# A nanobody against a Gordonia anti-sigma factor

Our target was an anti-sigma factor from Gordonia, or possibly one domain of it: MAERVSLVRHAIGDVLDDTAVPETSAVDLLLALDAMCSVIIQCSDESRPLTCQCTVGDTHARLRVTGHLVGDVELRRRGYAWRLLDSAVDGLTVASHDDGSVQLSGHKAHRSAD

Our starting binder was this nanobody: QVQLVESGGGLVQPRGSLRLSCAASGFTINDYFVSWYRQAPGKEREMVSTILGSRGLKNYSDSVKGRFTISRDNAKNTVYLHMNSLKPEDTAVYYCNALHGGQTPWGQGTQVTVSS

Here is the predicted structure of the unmutated complex.
């Protein structure tokens, strides 16, 4: 699972390189991607895949990671990975569904380096 | 077994320099975000610097920007924190950690003491 996060990170990084997203925003988005994956993996079944999506708009980029939690477990909104995630994005939302799926969504405004 | 081990701390005078090492085993350090943290007595652990070697990405907290440099040596599977212009407020235990499918276990850390 962890090794596959590295592959997804590389792919998302390549997509961001092809956009107008400032380098500083790209760093935070990639850190957020890894943190989102980490938060979900801690509560997930190793056999279920993660789905990662990145959407780049005119003023913001948006990142979404979808996974499946084991049983009745809820995401923990605390700890190292959560704090990194919360600090890396401008906004963060969590959605849970009856089929056991969970989505973490974050967005980042385009900012140029000072 | 995935593990990170910190070393290189010590006692230095103000405006001095140190280099800390973060040696990884069980995974390739270049492929993951690796971060340095510090914790002063009575304070929460705070992030100092982060590196993603595979993409050449580096970030620093405002309190250390311009004074500290993070780097890696892939042959040794090690990340370094080069600390310059040290101040008494940099006194802390320094830890490294990585996002490897979850947070790697915290190590013992390495003590940095900047004398007054």

Every structure and binding outcome here came from computational prediction, and nothing was measured at the bench. Residues are numbered sequentially along each chain, without an antibody numbering scheme.

The site was mostly helical. From the binder's CDR1, Asp31 made a backbone hydrogen bond to target Arg9, while Phe33 lay against target Leu30, Leu31 and Asp34. In CDR2, Arg55 formed salt bridges with target Asp14 and Asp17. CDR3 and the framework gathered around target Tyr80 and Leu84.

Each design was built on the best one so far, which we'll call the parent.

## CDR3 and the CDR2 edge

We began in CDR3 with His100→Asp and Gln103→Leu. As a result of these changes, predicted affinity fell. His100 had rested on target Ala2 and Gln103 on target Tyr80, but this design could not be placed reliably, so we couldn't tell which change mattered. Neither was kept.

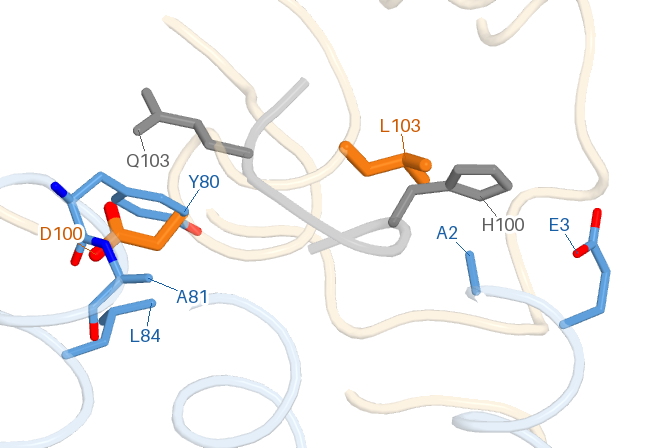
His100→Asp and Gln103→Leu, overlaid on the parent's pose near target Ala2 and Tyr80, with old side chains gray, new ones orange and target residues blue. These views use one predicted model apiece and draw its polar contacts as dashes; the text counts only contacts that most of the models share.

Next came Leu99→Phe, also in CDR3. Set against the parent, this design was predicted to bind tighter. Leucine had touched target Asp34, Ala35 and Leu84; phenylalanine kept those and reached Leu31, Tyr80 and Ala81, suggesting that the ring filled a largely hydrophobic pocket more fully.

Elsewhere, binder Lys58 and His100 gained hydrogen bonds to target Glu23 and Arg9, respectively, while binder Asp31 and Leu52 let go of Arg9. This design became the parent.

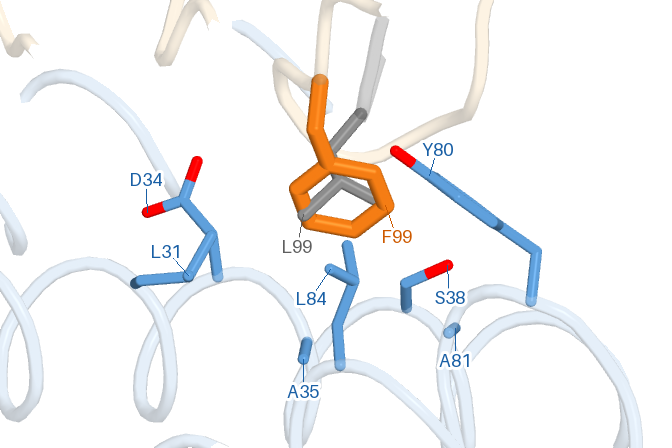
Leu99→Phe among target Leu31, Ala35, Tyr80 and Leu84.

The binder bearing Ser54→Tyr, in CDR2, was expected to stick less well than the parent. Serine had no lasting contact, whereas tyrosine leaned on target His10. Some starting contacts with target Arg9 and Ala2 returned, but binder Lys58 and Asn59 lost their hold on target Glu23 and Thr24. Perhaps the bulky ring tipped the binder away from that end of the site. Ser54 stayed.

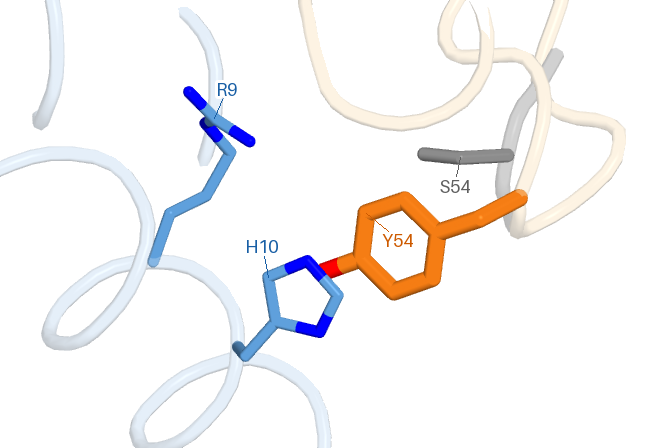
Ser54→Tyr beside target Arg9 and His10.

Back in CDR3, with Phe99→Trp, computed affinity was essentially neither gained nor lost. Tryptophan met the same target residues as phenylalanine, plus Ser38. The pocket apparently had room for a larger ring but offered little reward for it, so Phe99 remained.

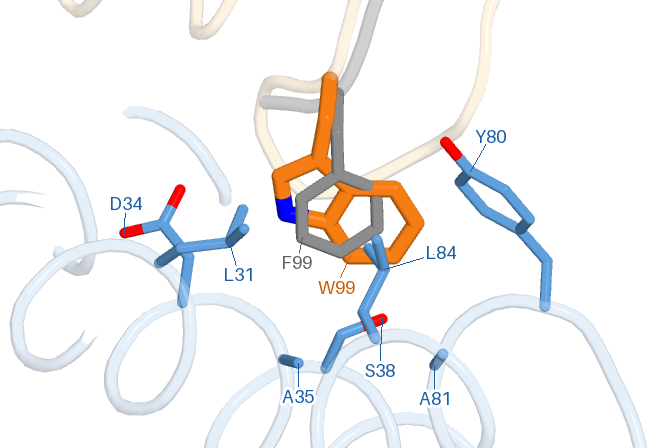
Phe99→Trp with target Leu31, Ser38, Tyr80 and Leu84.

Further along the loop, His100→Asn arrived with Gly102→Leu. Compared with the parent, this design was modelled as binding far tighter. Histidine had hydrogen-bonded to target Arg9, which asparagine only brushed. Glycine had lacked a steady partner, whereas leucine settled against target Met1, Ala2 and Ile41.

Binder Asp31 also gained a hydrogen bond to target His10, binder Leu52 returned to Arg9, and binder Thr104 replaced Gln103 against target Tyr80. Covering a new hydrophobic patch was a plausible source of the gain, although neither change was tested alone. Both went into the new parent.

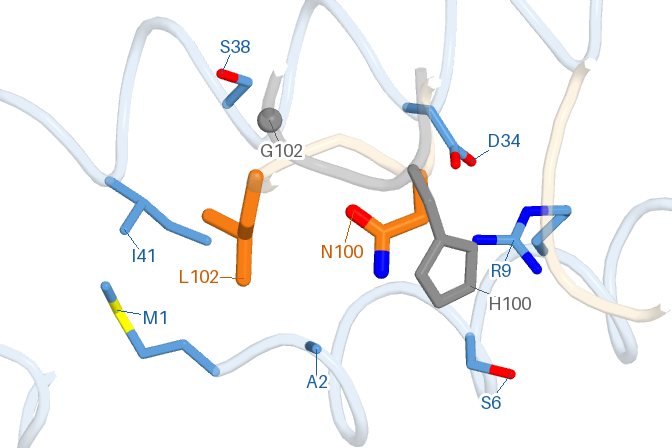
His100→Asn and Gly102→Leu near target Met1, Ala2, Arg9 and Ile41.

## CDR1 and the pocket by target Leu31

In CDR1, the binder bearing Asp31→Tyr and Phe33→Tyr was predicted to stick far worse than the parent. Asp31 had made a salt bridge with target Arg9 alongside its bond to His10, and Phe33 had nestled among target Arg9, Val27, Leu30, Leu31 and Asp34. No trustworthy arrangement emerged for this design. Losing the charge or burying a hydroxyl could each have hurt, and both changes were dropped.

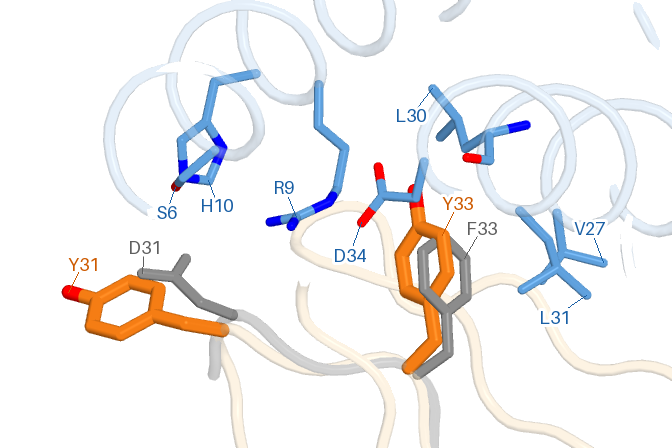
Asp31→Tyr and Phe33→Tyr, overlaid on the parent's pose by target Arg9, His10, Leu30 and Leu31.

As a result of Phe99→Gly, in CDR3, a great deal of predicted affinity was lost. The ring had spanned the pocket from target Leu31 to Leu84, and without it the binder's placement became uncertain. Glycine presumably left a cavity and may also have loosened the loop. Phe99 was retained.

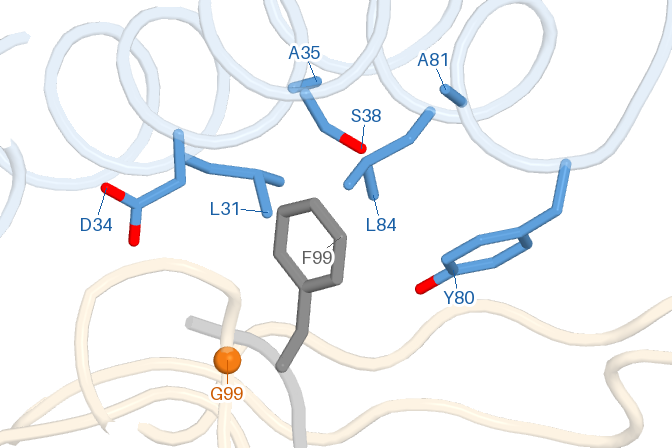
Phe99→Gly amid target Leu31, Ala35, Tyr80 and Leu84.

## Across target Arg9 and Val27

Then came Leu57→Arg in CDR2. Against the parent, its computed binding was far weaker. Leucine had lain on target Glu23, Ala26 and Val27. Arginine kept those and added packing on Leu30, a salt bridge with Asp17 and a hydrogen bond to the Gly13 backbone.

Over in CDR3, however, Asn97 and Thr104 lost their packing on target Tyr80, though Gln103 regained it, and Leu102 left target Ala2. The new polar bonds may not have repaid that disturbance and the cost of partly burying a charge. Leu57 stayed.

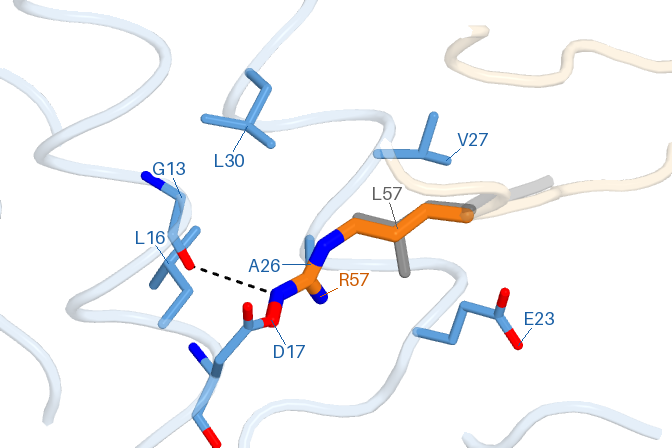
Leu57→Arg with target Gly13, Asp17, Glu23 and Val27.

The binder carrying Phe33→His in CDR1 was expected to hold the target less well than the parent. Histidine still touched target Leu31 and Asp34, even hydrogen-bonding to the latter, but gave up Arg9, Val27 and Leu30. Binder Asp31 also lost its bonds to target Arg9 and His10. A smaller, more polar ring seemed a poorer match for this greasy surface, and it was set aside.

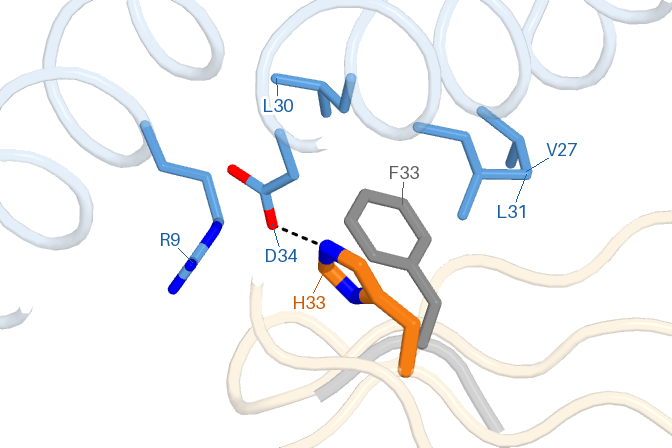
Phe33→His facing target Arg9, Val27, Leu30, Leu31 and Asp34.

With Asp31→Gln alone, predicted affinity dropped sharply. Aspartate had engaged target Arg9 and His10, while the glutamine design had no dependable position on the target. Glutamine can still form hydrogen bonds, so the missing ingredient was probably aspartate's negative charge, its shorter reach, or both. The parent stood.

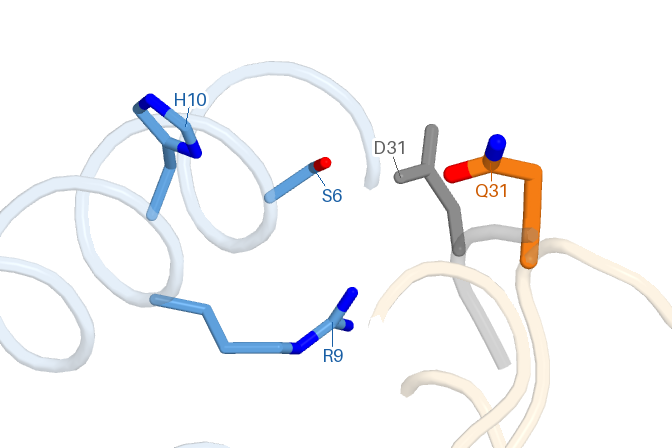
Asp31→Gln near target Ser6, Arg9 and His10.

Returning to CDR2, we had Leu57→Gln. Relative to the parent, this design was modelled as binding much more weakly. Its placement was too uncertain to show what replaced leucine's contacts with target Glu23, Ala26 and Val27. Together with the arginine result, this suggested a patch that preferred a nonpolar partner, and leucine was kept.

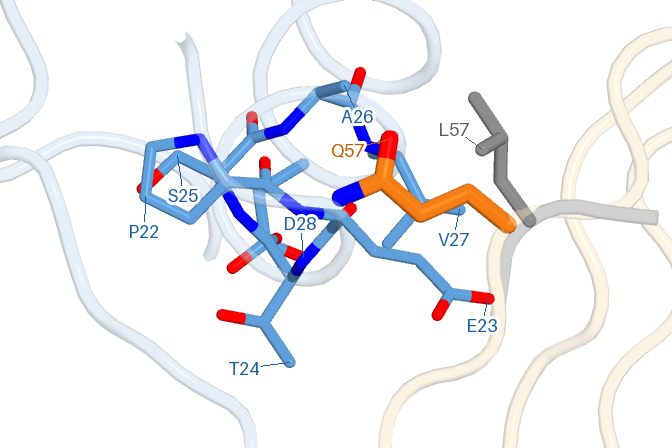
Leu57→Gln, overlaid on the parent's pose by target Glu23, Ala26 and Val27.

The binder combining Asp31→Phe and Leu57→Pro was predicted to stick far worse than the parent, and no convincing complex emerged. Phenylalanine could not supply the salt bridge to target Arg9, and proline might have distorted the backbone facing target Val27. Their effects could not be separated, and neither went forward.

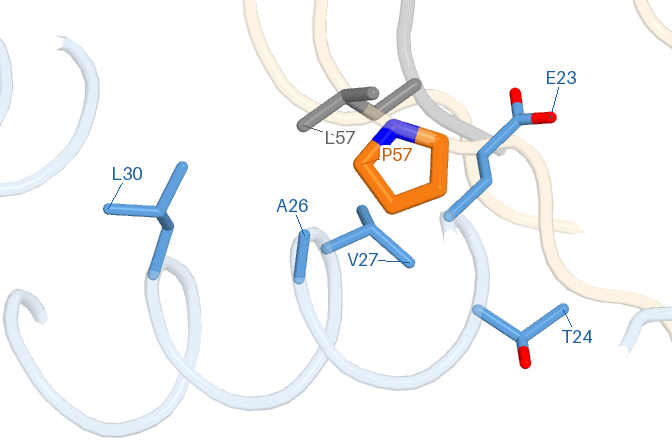
Leu57→Pro, overlaid on the parent's pose near target Ala26, Val27 and Leu30.

As a result of Lys58→Ser, next door in CDR2, computed affinity declined. Lysine had made a backbone hydrogen bond to target Glu23; serine merely grazed Thr24 and Val27, and binder Phe33 lost touch with Val27. Serine has the same backbone groups, so the contacts didn't explain why that bond went. Lys58 remained.

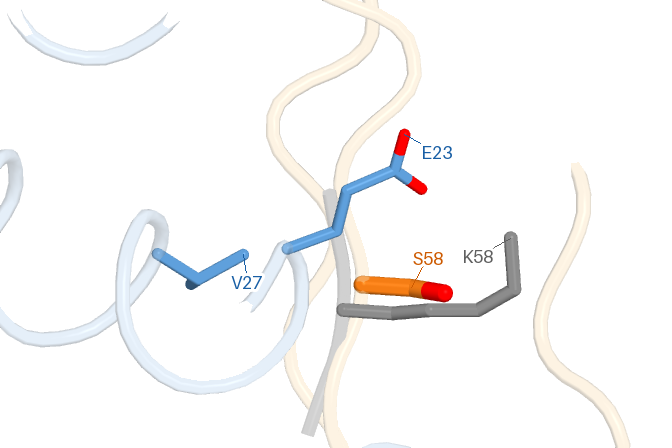
Lys58→Ser beside target Glu23 and Val27.

## The target's N-terminal region and neighboring helices

In CDR3 we then had Leu102→Phe. Measured only by prediction against the parent, this design bound tighter. Phenylalanine preserved leucine's contacts with target Met1, Ala2 and Ile41 and extended to Val5. The broader side chain probably covered this hydrophobic patch more completely, and the design became the parent.

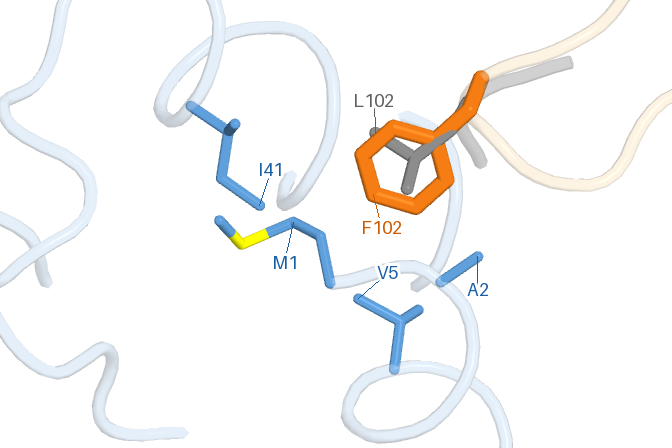
Leu102→Phe against target Met1, Ala2, Val5 and Ile41.

The binder bearing Asp31→Ile and Leu57→Ile was expected to stick far less well than this parent. There, Asp31 had bonded to target Ser6 and Arg9, and Leu57 still rested on target Glu23, Ala26 and Val27. The new design could not be positioned with confidence. Losing aspartate fitted the earlier pattern, but isoleucine's different branching at 57 could also have contributed. Both changes were discarded.

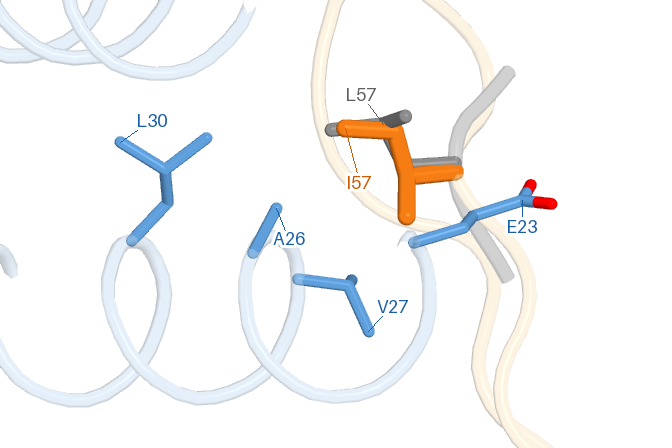
Leu57→Ile, overlaid on the parent's pose beside target Glu23, Ala26 and Val27.

With Asp31→Leu in CDR1 and Gly101→Lys in CDR3, predicted affinity fell steeply. Leucine removed the charge facing target Arg9, and lysine added bulk where glycine's backbone had hydrogen-bonded to target Ser38. With no reliable complex and no test of lysine alone, we couldn't divide the blame. The parent was unchanged.

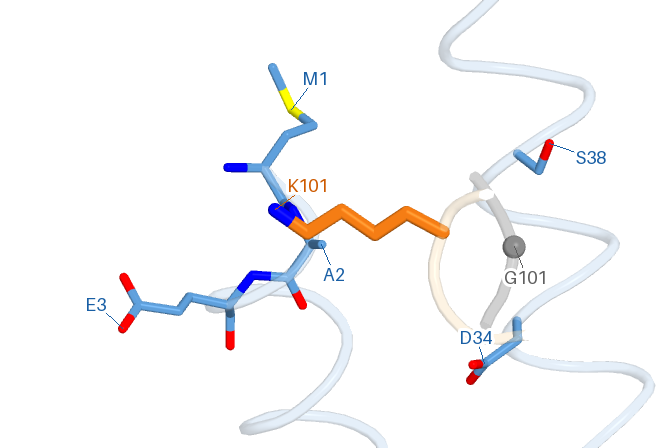
Gly101→Lys, overlaid on the parent's pose near target Ala2, Asp34 and Ser38.

## The whole interface

The best design carried Leu99→Phe, His100→Asn and Gly102→Phe, the last by way of leucine. It had a confidently modelled interface and was predicted to bind far better than the starting nanobody.

Its sequence was: QVQLVESGGGLVQPRGSLRLSCAASGFTINDYFVSWYRQAPGKEREMVSTILGSRGLKNYSDSVKGRFTISRDNAKNTVYLHMNSLKPEDTAVYYCNAFNGFQTPWGQGTQVTVSS

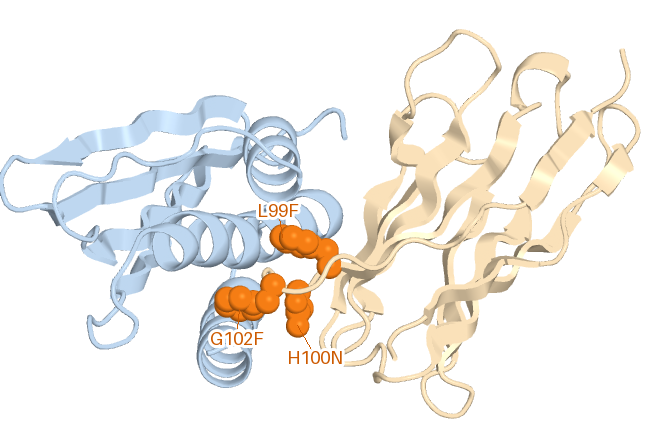
The final complex, with the target pale blue, the binder pale orange and side chains that differ from the start as orange spheres.

So what did this target want? The predictions favored aromatic rings in CDR3: phenylalanine or tryptophan at 99, between target Leu31 and Tyr80, and phenylalanine at 102, over target Met1, Val5 and Ile41. They also favored aspartate at 31 facing target Arg9, phenylalanine at 33 on target Leu30 and Leu31, leucine at 57 by target Val27, and lysine over serine at 58. Binder Arg55's salt bridges and the contacts of binder Tyr37 and Trp106 with target Tyr80 appeared in both the starting and final designs, though their worth was never tested.

The predictions argued against emptying the pocket at binder position 99, replacing the aspartate at 31, putting polar side chains at 33 or 57, or adding a bulky ring at 54. Extra local contacts were no guarantee of better predicted binding, especially when others were lost across the interface.